The surface of the adapter protein ClpS from Rhizobium that this nanobody covers is formed by helices and their neighboring loops, with hydrophobic side chains lying among several glutamates.

Target sequence: MSDNDVALTPKVKAKPKLDRPKLYKVILVNDDFTPREFVTAVLKVVFRMSEEAGYRVMMTAHKLGTAVVVVCAKDIAETKAKEAIDFGKEAGFPLMFTTEPEE

Starting nanobody: DVQLVESGGGLVQPGGSLRLSCAASGFISGINQMGWFRQAPGKEREFIGGIVIKSGLTYYAVSVKGRFTISRDNSKNTLYLQMNSLRPEDTAVYYCAARKREGSSDIDFWDYWGQGTLVTVSS

In silico complex, binder last:
Amino acid sequence: MSDNDVALTPKVKAKPKLDRPKLYKVILVNDDFTPREFVTAVLKVVFRMSEEAGYRVMMTAHKLGTAVVVVCAKDIAETKAKEAIDFGKEAGFPLMFTTEPEE
Amino acid sequence: DVQLVESGGGLVQPGGSLRLSCAASGFISGINQMGWFRQAPGKEREFIGGIVIKSGLTYYAVSVKGRFTISRDNSKNTLYLQMNSLRPEDTAVYYCAARKREGSSDIDFWDYWGQGTLVTVSS
């Protein structure tokens, strides 16, 4: 198991304010043209995954159509998604990541 | 318009190493990736790995991961394949390729090809 990109915040019970930061998922979207090895390489570089973790996320997207890559703050999620998409653009692949709120 | 010339092939014993070179010339400004393929006797041509020219990102077929390394010298427009821990199954003609089209790593999406260089791994 490689780098843990993980649990960004523990659940905290509501306090006097119910205002808490909203987390966002970064989602890998499967396509028929981007090589599996390239997807895995992008997951390693942008999301700091091990080879094995990246392969598993890539295969989840392959089998199910999408896979959650990470859950984090909105600004980080959008930045990481854009970085990953840009690797695909430079290589001429239609690699796609999206973001959406968790919930 | 784009010419690719491989060199560095030869005979090597199992466990040995070789470094292949691919010199690129001509109108190379539109190339977005370079890569290596190989074809063993009686088998289909196999993708080995590639490098994205602008970012330097490399990616590899499972069969060679951890043993082969792709690099590039931008000043010389030369692509390299460092092959370590060679096995008899690595015996093949090795091809350098370049592309500017979108698509997969499939052979049909690579635009330019070298003539190939033979690597023989045998005791």

All structures and outcomes here are computed, not measured. Numbering is sequential along each chain and follows no antibody scheme.

Initially, the binder's CDR2 rests Leu57 on target Phe38, Ala41, Val45 and Phe87, and Tyr59 on target Pro35, Glu37 and Phe38. In CDR1, Gln33 lies against target Ala91 and Phe93 and hydrogen-bonds to the Ala91 backbone.

The first mutant has isoleucine in place of Gln33, leucine in place of Tyr59, and tryptophan in place of both Leu57 and CDR3's Ser105. It ranks worse. No reliable pose emerges, so the loss cannot be traced to any single replacement.

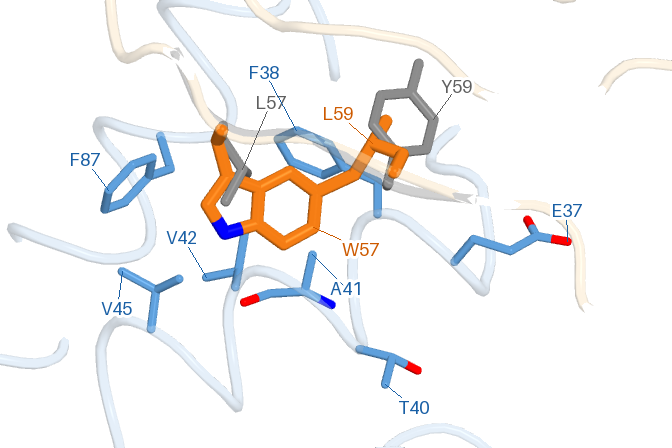
Binder Trp57 and Leu59 overlaid on the earlier pose near target Phe38 and Phe87, with old side chains gray, new ones orange and target residues blue. Each close-up shows one of several predicted models, with close polar atoms joined by dashes; the discussion ignores those that don't recur across predictions.

Histidine in place of Lys54, in CDR2, outperforms the start in silico and is kept. Either residue touches target Glu90, while binder Ile107 now reaches target Pro35, so the benefit may be indirect.

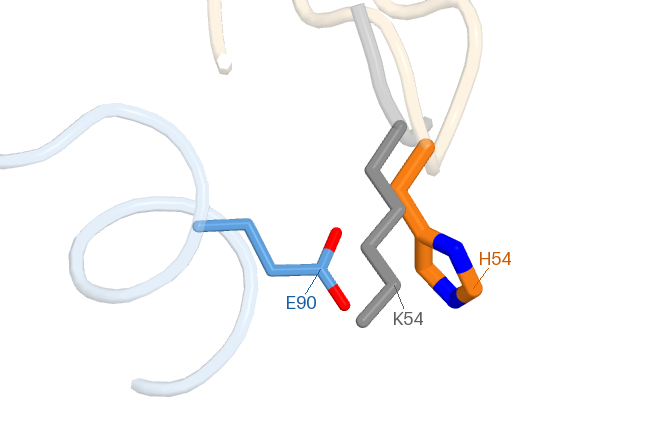
Histidine in place of Lys54, beside target Glu90.

The next mutant combines valine in place of Asn32, phenylalanine in place of Leu57, and tyrosine in place of both Thr58 and Ile107. Computed binding goes down sharply. The original residues supply a hydrogen bond to the target's Glu90 backbone and hydrophobic contacts including Phe38 and Pro35. Larger rings may crowd this surface, but the pose is too uncertain to tell.

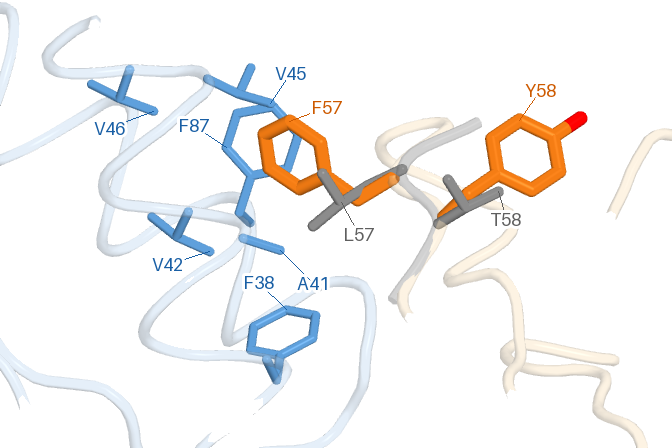
Binder Phe57 and Tyr58 overlaid on the earlier pose near target Phe38, Ala41 and Phe87.

With glycine in place of Asn32, serine in place of Gly103 and tyrosine in place of Asp108, the mutant ranks better, and all three are carried forward. Position 32 gives up its hydrogen bond to target Glu90; in CDR3, Ser103 grazes target Gly92 and Tyr108 has no lasting partner. The interface seems to resettle, as binder Val52 meets target Phe38, binder Tyr59 meets target Phe93, and binder Arg99 hydrogen-bonds to the target's Ala91 backbone.

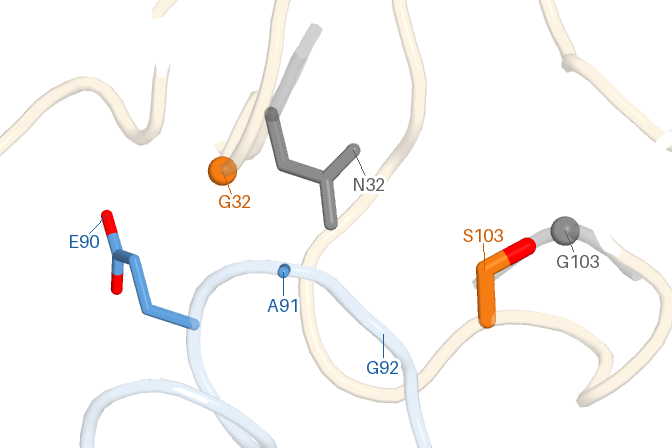
Binder Gly32 and Ser103 near target Glu90, Ala91 and Gly92.

Alanine in place of Val52, in CDR2, is predicted to destabilize the complex greatly. Valine lies against target Phe38 and Glu90, whereas the mutant cannot be placed reliably. In this background, the two lost methyl groups may provide necessary packing.

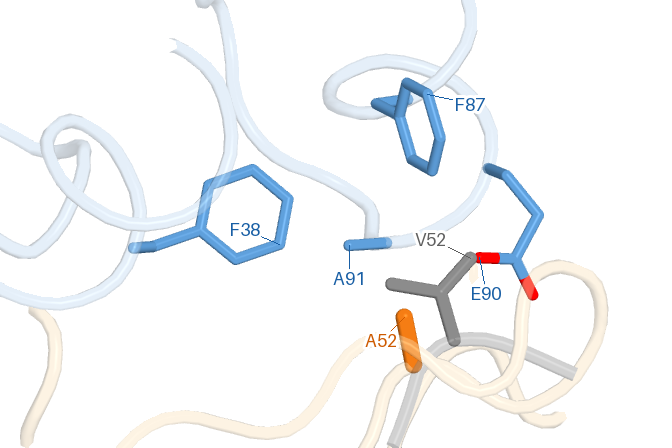
Alanine in place of Val52, near target Phe38 and Glu90.

Another mutant has serine in place of Gly32, histidine in place of Tyr59, leucine in place of Arg101 and threonine in place of Ile107. It is expected to be a much weaker binder. Its pose is unresolved, but leucine cannot keep arginine's salt bridge to target Glu90, and histidine and threonine may be too polar for target Pro35 and Phe93.

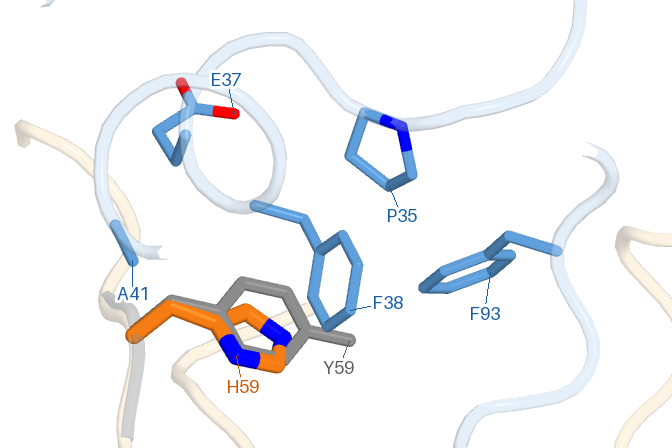
Histidine in place of Tyr59, overlaid on the earlier pose near target Pro35, Phe38 and Phe93.

Arginine in place of Glu102, in CDR3, ranks far worse. A backbone-to-backbone hydrogen bond with target Lys89 disappears, and arginine finds no steady substitute. Since that bond involves no side chain, the replacement probably alters how the loop sits.

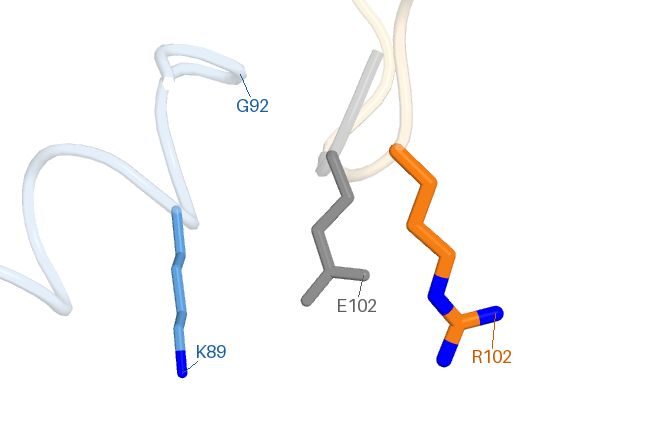
Arginine in place of Glu102, near target Lys89 and Gly92.

Valine in place of Gln33 underperforms in silico. It still touches target Ala91, but its side chain cannot hydrogen-bond. Binder Tyr59 also leaves target Phe93, and the binder's Arg101 salt bridge and Glu102 backbone bond are lost, suggesting a wider shift.

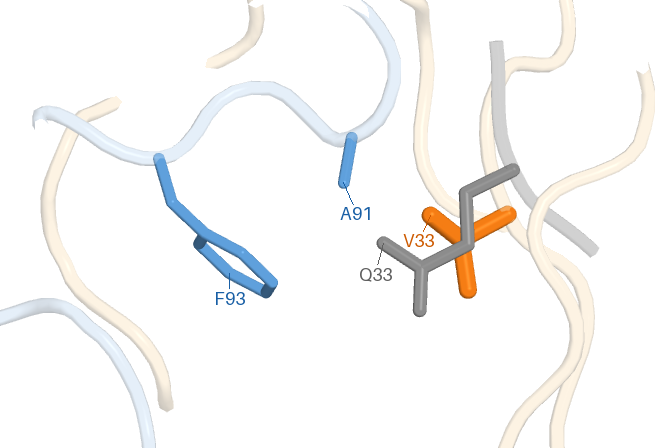
Valine in place of Gln33, beside target Ala91 and Phe93.

With proline in place of Ile107, computed binding goes up, giving a new best design so far. Proline retains the contacts with target Pro35 and Phe93 and adds target Phe33. Its ring may suit these aromatic neighbors while stiffening CDR3, apparently outweighing the loss of binder Glu102's backbone bond.

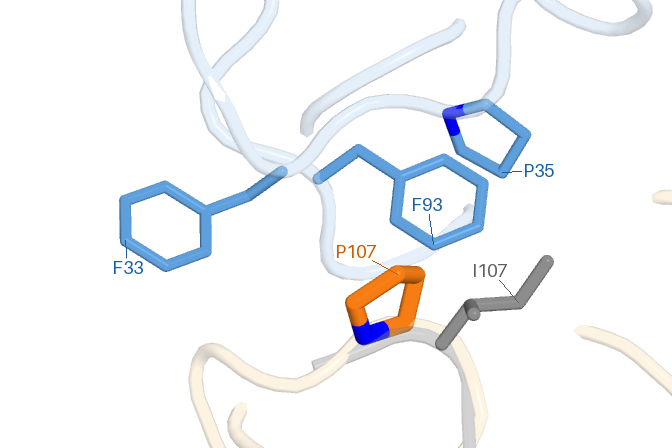
Proline in place of Ile107, among target Phe33, Pro35 and Phe93.

Arginine in place of Ser104, in CDR3, leaves the ranking essentially unchanged and is not kept. A glancing contact with target Gly92 becomes a hydrogen bond between backbones, so an added bond need not bring a gain.

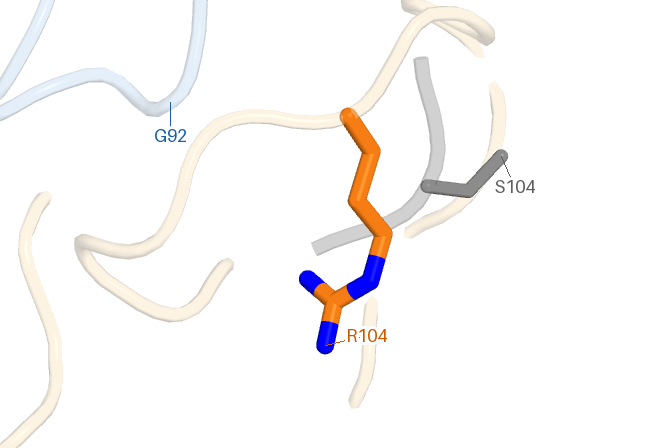
Arginine in place of Ser104, beside target Gly92.

Threonine in place of Gln33 is predicted to destabilize the complex severely. The hydrogen bond to target Ala91 survives, but packing against Ala91 and Phe93 does not, and binder Tyr59 also loses Phe93. Binder Lys65 gains contact with target Glu51, evidently too little to compensate.

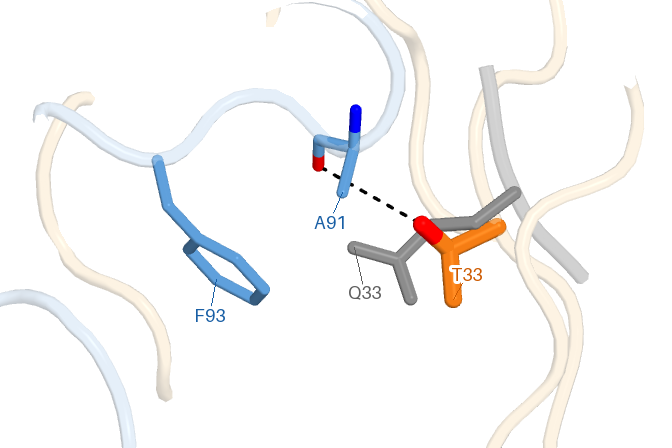
Threonine in place of Gln33, near target Ala91 and Phe93.

The mutant with phenylalanine in place of Tyr59 underperforms by a wide margin in silico. Tyrosine spans target Pro35, Glu37, Phe38 and Phe93, and without its hydroxyl no dependable pose is found. That group seems important, although the contacts do not show why.

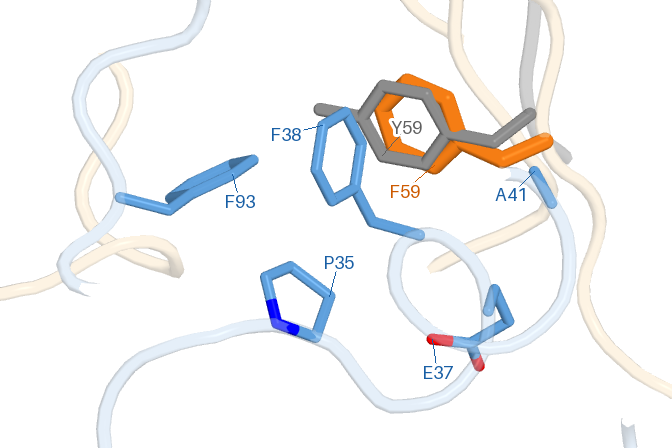
Phenylalanine in place of Tyr59, near target Pro35, Glu37, Phe38 and Phe93.

Tyrosine in place of Arg101, in CDR3, is expected to give a weaker binder. The ring still lies against target Glu90 but cannot form the salt bridge, a likely cost despite a new contact between binder Val52 and target Ala91.

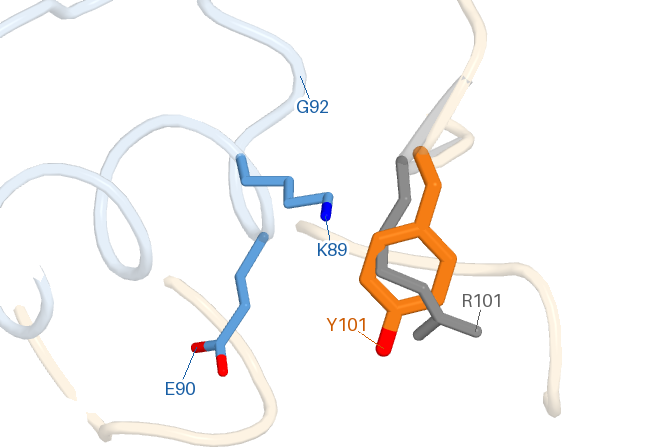
Tyrosine in place of Arg101, near target Lys89, Glu90 and Gly92.

Lysine in place of His54 restores the starting residue; it ranks better and is retained. Contact with target Glu90 persists, while binder Val52 gains target Ala91 and framework Lys65 gains target Glu51. Charge attraction alone cannot explain this, since histidine ranks higher in the starting background. The preference apparently depends on the intervening replacements.

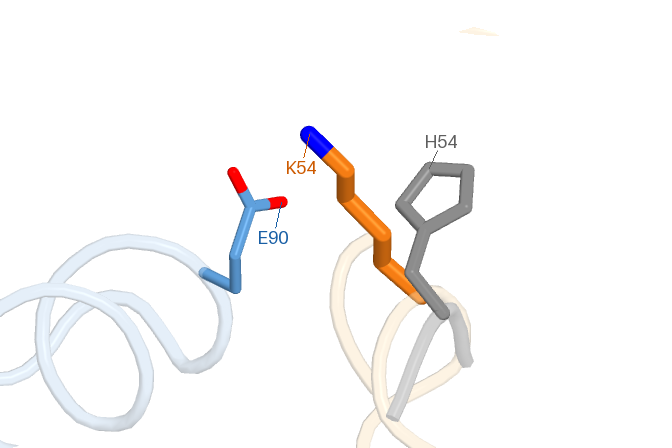
Lysine in place of His54, beside target Glu90.

Four familiar replacements now come together: valine in place of Gln33, alanine in place of Val52, and arginine in place of both Glu102 and Ser104. The combination is predicted to stabilize the complex and is adopted. Binder Val33 covers target Ala91 and Phe93 without glutamine's hydrogen bond, while Ala52 only brushes target Phe38 and Ala91. In CDR3, Arg102 skims target Gly92 and Phe93, and Arg104 takes over target Phe33 from Ser105. Binder Arg99 and Arg101 gain target Phe93 and Gly92, respectively, and binder Tyr108 hydrogen-bonds to target Glu37.

Tried singly in earlier backgrounds, three of these replacements rank worse or far worse and one is neutral. Perhaps the smaller side chains let CDR3 settle differently, but no one replacement can take the credit.

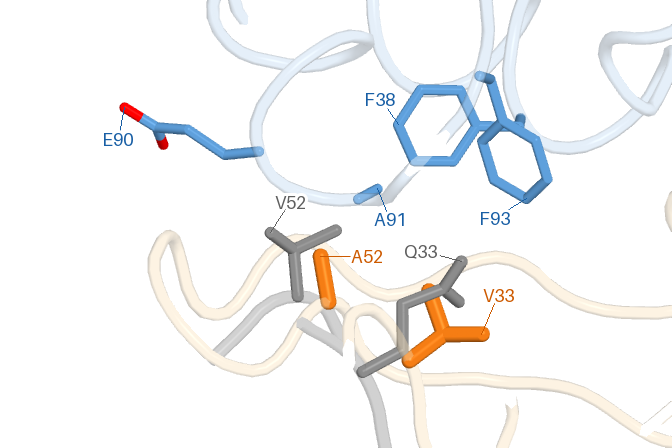
Binder Val33 and Ala52 near target Phe38, Ala91 and Phe93.

With tyrosine in place of Pro107, computed binding goes down. Tyrosine keeps target Phe33 but trades Pro35 and Phe93 for Gly92 and Pro94. Its bulk may displace the loop, since binder Arg104 loses target Phe33 and binder Tyr108 loses target Pro35 and Glu37.

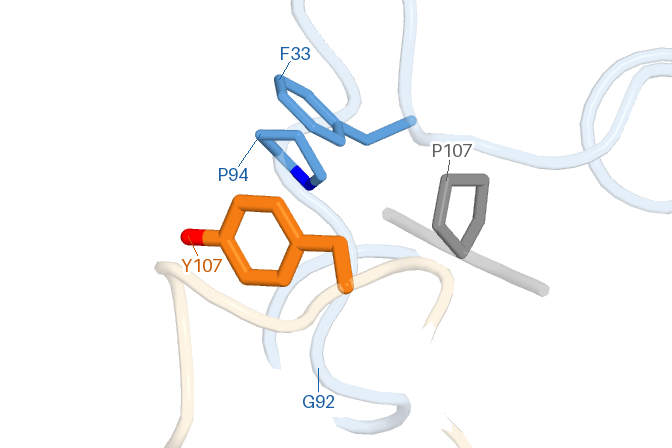
Tyrosine in place of Pro107 near target Phe33, Gly92 and Pro94, with the old binder overlaid on the new pose.

Tyrosine in place of Arg99, in CDR3, ranks worse than the best design so far. Both residues touch target Phe93, but arginine's hydrogen bond to the target's Gly92 backbone vanishes, as does binder Arg104's contact with target Phe33. Aromatic packing alone appears insufficient here.

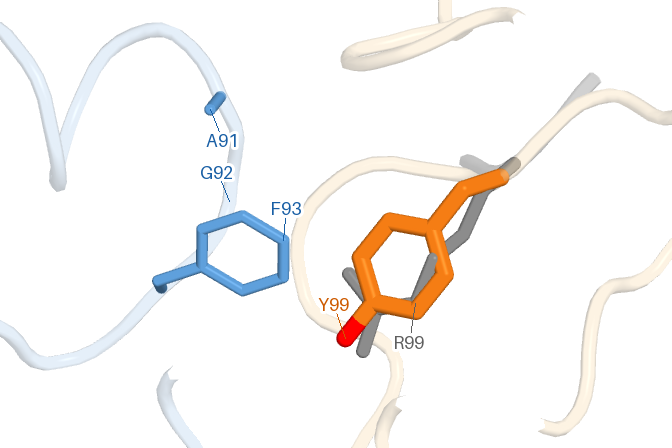
Tyrosine in place of Arg99, near target Ala91, Gly92 and Phe93.

The best design overall differs from the start by Gly32, Val33, Ala52, Arg102, Ser103, Arg104, Pro107 and Tyr108. It ranks far better than the start, and its interface is predicted with confidence.

Final sequence: DVQLVESGGGLVQPGGSLRLSCAASGFISGIGVMGWFRQAPGKEREFIGGIAIKSGLTYYAVSVKGRFTISRDNSKNTLYLQMNSLRPEDTAVYYCAARKRRSRSDPYFWDYWGQGTLVTVSS

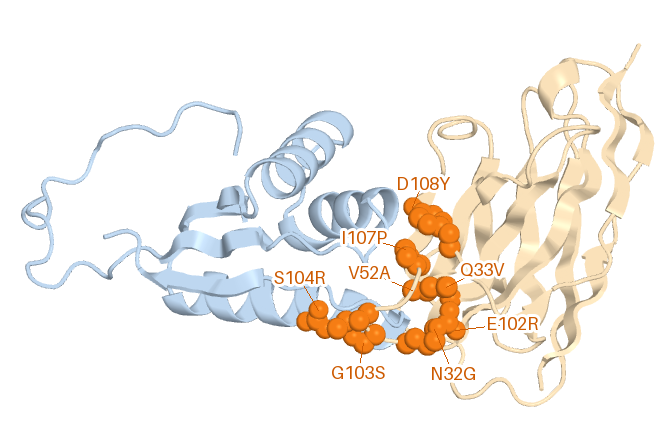
The final complex, with the target pale blue, the binder pale orange and side chains that differ from the start as orange spheres.

Against this target, the predictions favor a hydrophobic center with polar contacts around it. In CDR2, Leu57 and Tyr59 cover the helical surface around target Phe38, with Ser55 on target Phe87 and Lys54 on target Glu90. Binder position 33 does best when it packs against target Ala91 and Phe93, and a compact proline at binder 107 fits target Phe33, Pro35 and Phe93. Around these, the favored binder residues are Arg99 bonding to the target's Gly92 backbone, Arg101 beside target Glu90, Arg104 on target Phe33, Tyr108 bonding to target Glu37, and Lys65 pairing with target Glu51.

In the binder, the predictions disfavor removing the Tyr59 hydroxyl, threonine at 33, and tyrosine at 99, 101 or 107. Large rings at 57 are suspect, though never tested alone. Val33, Ala52 and Arg102 are favored only as part of the combination with Arg104, so none should be assumed to help by itself.